Editing a minibinder against mouse Multimerin-1

The target is the C1q domain of mouse Multimerin-1: RYAPMVAFFVSHTHGMTAPGPILFNDLSVNYGASYNPRTGKFRIPYLGVYIFKYTIESFSAHISGFFVVDGVDKLRFESENADNEIHCDRVLTGDALFELNYGQEVWLRLVKGTIPIKYPPVTTFSGYLLYRT

The starting minibinder is: LEGLRRVIREAEAALERGYRTGDFRAALDEIMRLIQENRGEFSRELRALFDYQIRQVAAHPNMDREKPRVFAEFQLGALRQDLKELEAQ

Predicted starting complex, target first:
Amino acid sequence: RYAPMVAFFVSHTHGMTAPGPILFNDLSVNYGASYNPRTGKFRIPYLGVYIFKYTIESFSAHISGFFVVDGVDKLRFESENADNEIHCDRVLTGDALFELNYGQEVWLRLVKGTIPIKYPPVTTFSGYLLYRT
Amino acid sequence: LEGLRRVIREAEAALERGYRTGDFRAALDEIMRLIQENRGEFSRELRALFDYQIRQVAAHPNMDREKPRVFAEFQLGALRQDLKELEAQ
Repeated sequence: RYAPMVAFFVSHTHGMTAPGPILFNDLSVNYGASYNPRTGKFRIPYLGVYIFKYTIESFSAHISGFFVVDGVDKLRFESENADNEIHCDRVLTGDALFELNYGQEVWLRLVKGTIPIKYPPVTTFSGYLLYRT
Repeated sequence: LEGLRRVIREAEAALERGYRTGDFRAALDEIMRLIQENRGEFSRELRALFDYQIRQVAAHPNMDREKPRVFAEFQLGALRQDLKELEAQ
């Protein structure tokens, strides 16, 4: 009997200045080998219930983006200053809990904002198989 | 916008020299000098980002020394994004 160990914890250290998939370049944990740093996507290896967490640092008047499952925007993250002349460092966090099927892909998409270079990192993405269903 | 395009071309040249020589410290130093000398060419948002980065490096002095290529590439990316957004207005 396999003891399925499916977990990832990845960080973004290089900075991001344009909209697009957030690529997490620093892989601390990738059990099950399902996170691909070149695409920014976690691919589901077993039908089950998965928990995800994300932390996003941005320096801008407005940050926005989505937690995406199979190309569908499931959760939004967003913060905006009422006075867009104020540019400050912001940290947003979110959680997701989903039952997901084999082969589905989960990723984060930045729509607006700039992720600064940071060592050690603030911007992270992680997930874990809670249990198979 | 012609000033921002010139800064981008000069930053690209500095980074190209870095790839050719392996000396990304020199590339980053040149790009940061270009940024400081040409602040008037940038949007308010880009100026604020650059000021934030300077404060971060001052507070953590090894941040840019250990990965000068990453820092140099980030500056060029920020400049290019600023031009793209200004051209879209």

Every structure here is computed, and every statement about binding is inferred from those models rather than measured.

Round 1. What does Ala78→Leu, in the binder's helix 4, do? Prediction: affinity is about unchanged, so the starting design remains the baseline. Alanine only grazes target Thr17, while leucine rests against target Thr17 and Phe59. Elsewhere, the binder gains packing on target Ile86 and Cys88 but loses contact with target His87 and a salt bridge to target Glu85, so the changes may cancel.

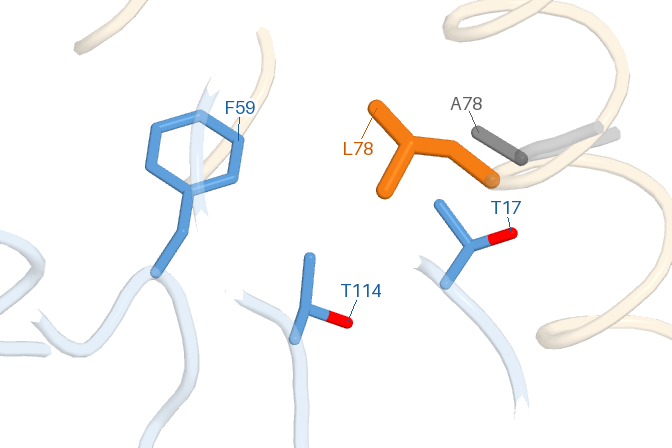
Ala78→Leu, with the old side chain gray, the new one orange, and target Thr17, Phe59 and Thr114 blue. The close-ups each come from a single predicted structure, whose polar contacts are dashed; the text goes by what most predictions agree on, which may be fewer bonds.

Round 2. How does Gly77→Asn, also in helix 4, fare? Prediction: the design binds worse, and glycine stays. Asparagine turns a glancing contact with target Thr17 into packing, but binder Lys67 and Phe71 both leave target Tyr119. Making room for a side chain may shift the helix.

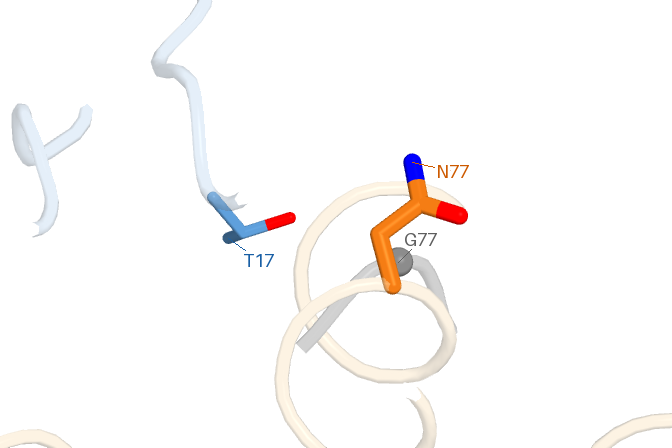
Gly77→Asn beside target Thr17.

Round 3. What follows from Pro68→Ala in helix 4? Prediction: affinity rises, and this design becomes the baseline. Neither residue has a lasting target contact. However, binder Gln53 now packs against target Ile117 and hydrogen-bonds to its backbone, and binder His60 meets target Tyr119, although binder Arg44 loses its salt bridge to target Glu85. Removing proline's backbone constraint may let the helices settle differently.

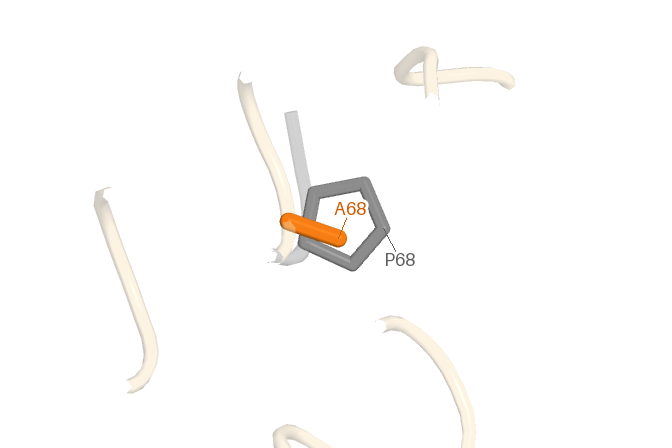
Pro68→Ala, with no target residue near enough to draw.

Round 4. What happens with Phe74→Leu in helix 4? Prediction: a large loss, so phenylalanine is retained. Its ring lies against target Gly15, Met16, Thr17, Thr114, Pro116 and Ile117, whereas the leucine variant cannot be placed reliably on the target. The smaller side chain probably fails to span these two loops.

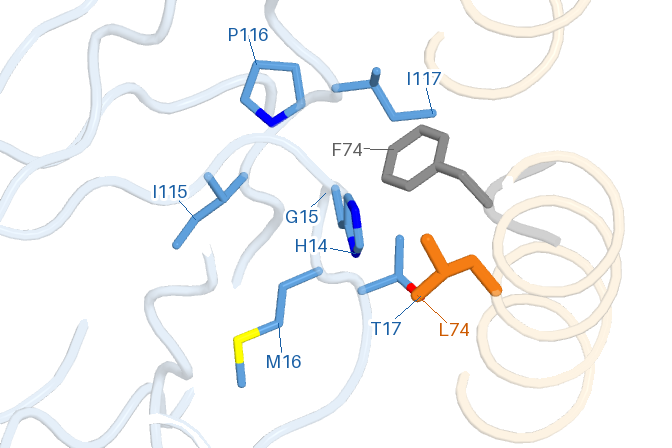
Phe74→Leu among target His14 to Thr17 and Ile115 to Ile117.

Round 5. How does Ala78→His in helix 4 compare with the baseline? Prediction: the calculation strongly disfavors it, and alanine stays. Where alanine brushes target Thr17, histidine presses on target Thr17 and Thr114. Binder Leu49 loses target Thr114, and binder Glu45 loses its backbone hydrogen bond to target Ala61. Since leucine is tolerated here, the ring's shape or polarity is a likelier cause than size alone.

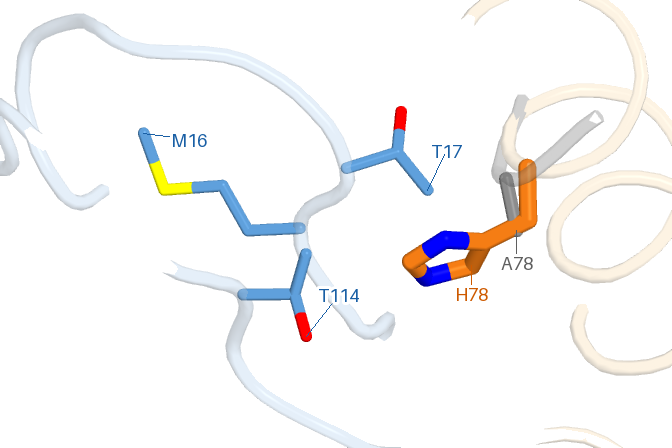
Ala78→His near target Met16, Thr17 and Thr114.

Round 6. What does Gln56→Arg, in the binder's helix 3, change? Prediction: binding is much the same, and the baseline stands. Glutamine lies against target Lys118, but arginine, which shares that lysine's charge, finds no stable partner. Binder Tyr52 loses its hydrogen bond to target Glu57, perhaps offset by binder Arg44 regaining its salt bridge to target Glu85.

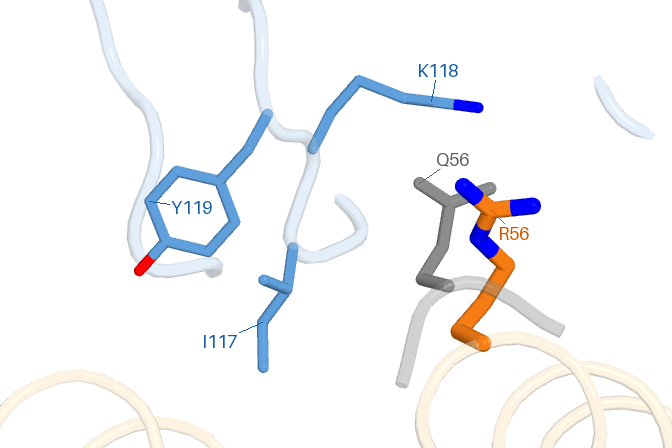
Gln56→Arg with target Ile117, Lys118 and Tyr119.

Round 7. What about Gln56→Glu at the same position? Prediction: a gain, and the edit joins Ala68 in the baseline. Glutamate keeps the packing against target Lys118 and adds a hydrogen bond to the backbone of target Tyr119. Binder Gln53 also reaches target Pro116, and binder Val70 reaches target Ile117. A carboxylate plausibly suits this spot because it accepts hydrogen bonds well and complements the nearby positive charge.

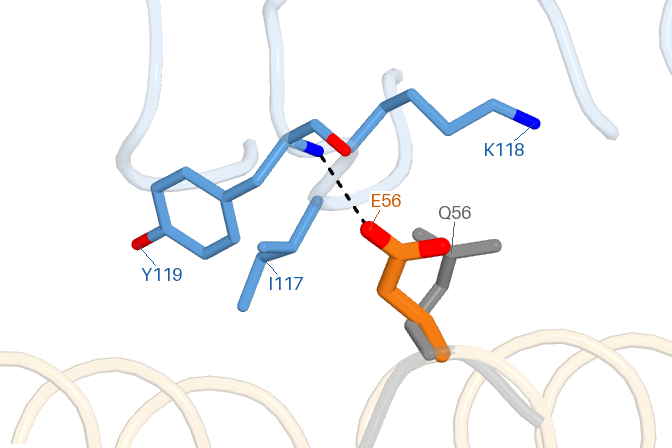
Gln56→Glu with target Ile117, Lys118 and Tyr119.

Round 8. How does the design respond to Phe74→Lys in helix 4? Prediction: affinity falls steeply, and the edit is dropped. The ring's packing across the target loops bearing Thr17 and Pro116 gives way to an uncertain binding arrangement. A flexible, charged chain is probably a poor substitute for a broad nonpolar face.

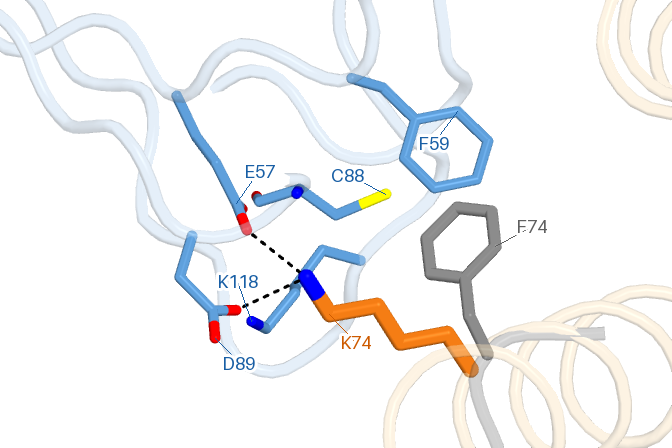
Phe74→Lys, with the old binder laid onto the new pose, near target Glu57, Phe59, Cys88, Asp89 and Lys118.

Round 9. What is the effect of Tyr52→Arg in helix 3? Prediction: the edit is computed to be unfavorable, so tyrosine stays. Tyrosine hydrogen-bonds to target Glu57, Asp89 and Lys118 and lies against target Phe59 and Pro116. Arginine preserves that packing and forms salt bridges with both acids, but puts positive charge near target Lys118. That repulsion, along with binder Gln53 losing target Pro116 and Ile117, may outweigh the new bridges.

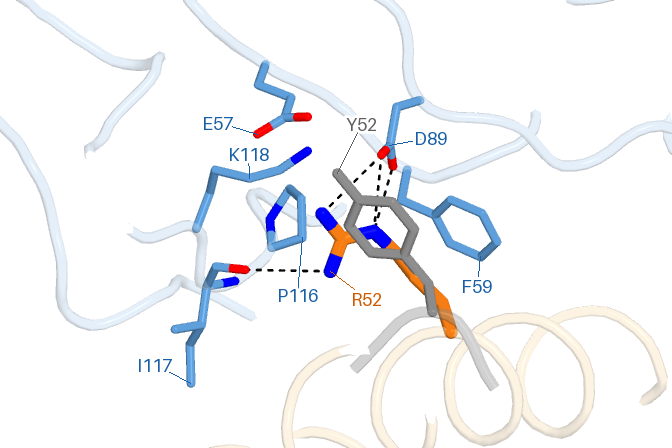
Tyr52→Arg among target Glu57, Phe59, Asp89 and Lys118.

Round 10. And Tyr52→Asp? Prediction: little difference in affinity, leaving the baseline as it is. Aspartate gives up tyrosine's hydrogen bonds to the target's acids and sits near the like charge of target Glu57, yet it still touches target Phe59 and forms a salt bridge with target Lys118. Pairing with this lysine may compensate for the losses.

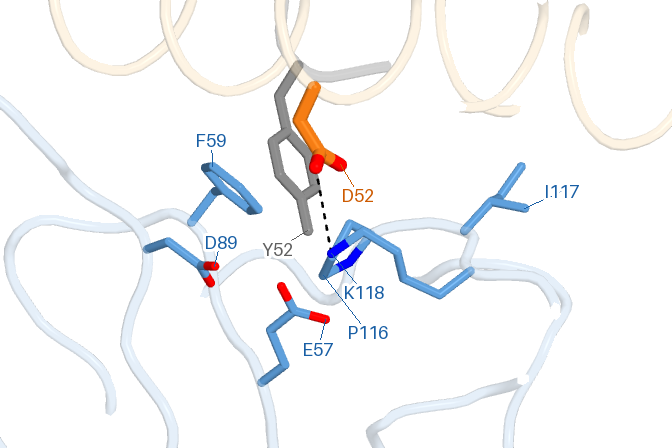
Tyr52→Asp among target Glu57, Phe59, Asp89 and Lys118.

Round 11. What comes of Leu49→Phe in helix 3? Prediction: the variant binds worse, and leucine is kept. Both side chains contact target Phe59 and Thr114, and the ring adds target Pro116. Despite some new contacts elsewhere, binder Gln53 and Val70 lose their hold on target Ile117, suggesting that the extra bulk disturbs the neighboring fit.

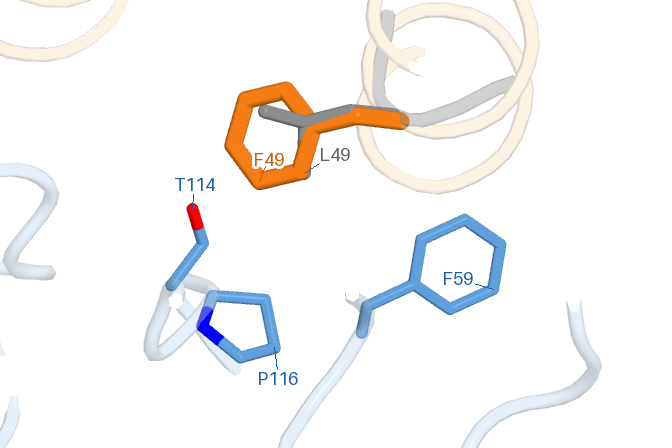
Leu49→Phe beside target Phe59, Thr114 and Pro116.

Round 12. Where does Phe74→Val in helix 4 leave the design? Prediction: it binds far worse, so the baseline holds. Without the ring against target Gly15, Thr17, Thr114, Pro116 and Ile117, no dependable placement emerges. Valine is nonpolar, but is probably too short to cover this surface, and it is generally less suited to helices.

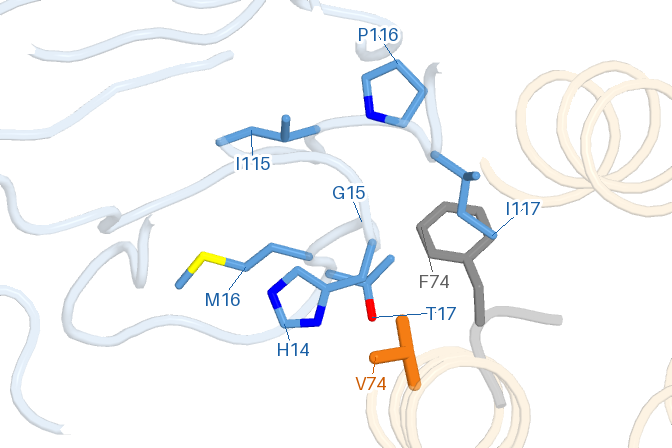
Phe74→Val among target His14 to Thr17 and Ile115 to Ile117.

Round 13. How does Glu56→Leu in helix 3 turn out? Prediction: a loss, and glutamate remains. Leucine leans on target Ile117 instead of Lys118, and its side chain cannot hydrogen-bond to the backbone of target Tyr119. Binder Tyr52 also loses its hydrogen bonds to target Glu57 and Asp89. The new nonpolar contact apparently does not repay these polar ones.

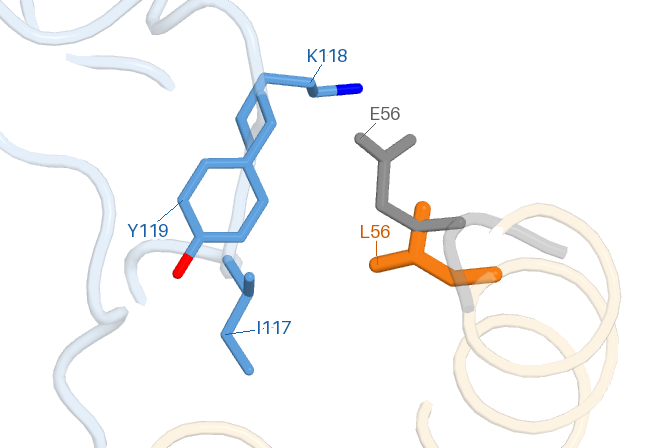
Glu56→Leu with target Ile117, Lys118 and Tyr119.

Round 14. What does His60→Gln, in the binder loop between helices 3 and 4, do? Prediction: the calculation slightly favors it, and it enters the baseline. Both residues rest against target Tyr119 and no other contact changes, so the contacts do not explain this small gain.

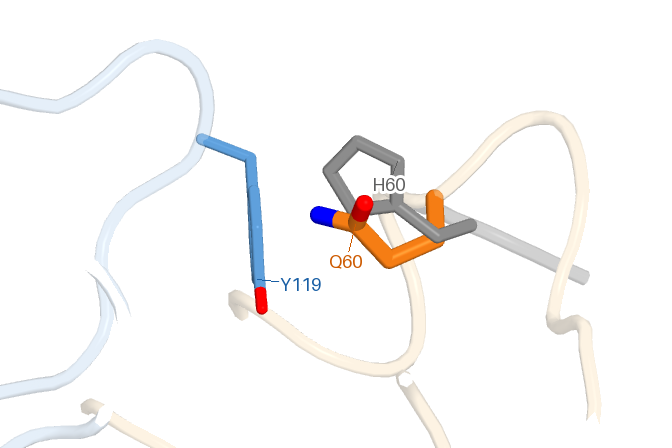
His60→Gln beside target Tyr119.

Round 15. What results from Asp82→Asn in helix 4? Prediction: affinity stays roughly level, and the edit is not carried forward. Neither residue engages the target consistently. With the negative charge removed, binder Arg44 gains a salt bridge and other contacts with target Glu85, without a clear computed benefit.

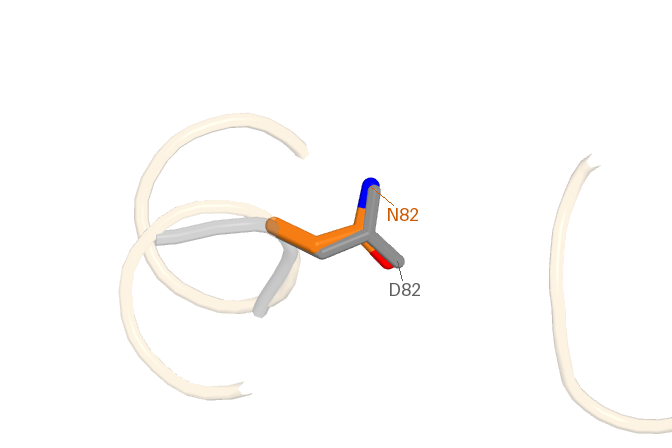
Asp82→Asn, with no target residue near enough to draw.

The best design combines Pro68→Ala, Gln56→Glu and His60→Gln, has a confidently modelled interface, and is predicted to bind far better than the start: LEGLRRVIREAEAALERGYRTGDFRAALDEIMRLIQENRGEFSRELRALFDYQIREVAAQPNMDREKARVFAEFQLGALRQDLKELEAQ

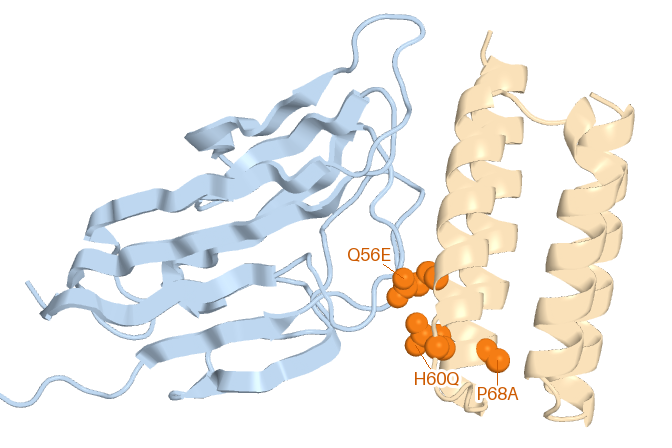
The final complex, with the target pale blue, the binder pale orange, and side chains that differ from the start as orange spheres.

What does this target want from a binder? The predictions favor an interface carried by helices 3 and 4, with phenylalanine at binder position 74 bridging the target loops around Thr17 and Pro116. Leucine, valine and lysine there all bring large predicted losses. At binder position 49, leucine is preferred to phenylalanine against target Phe59 and Thr114.

Around target Lys118, the predictions favor hydrogen bonding and compatible charge. Glutamate is the best residue tried at binder position 56, where it reaches the backbone of target Tyr119. Tyrosine or aspartate serves at binder position 52, while arginine is disfavored there. Glutamine has a slight edge at binder position 60, and alanine is preferred to proline at 68, probably indirectly.

Near target Thr17, the predictions favor keeping binder Gly77 over asparagine and avoiding histidine at binder position 78. Added contacts alone are a poor guide, since several edits that touch more of the target cost contacts elsewhere and lower predicted affinity.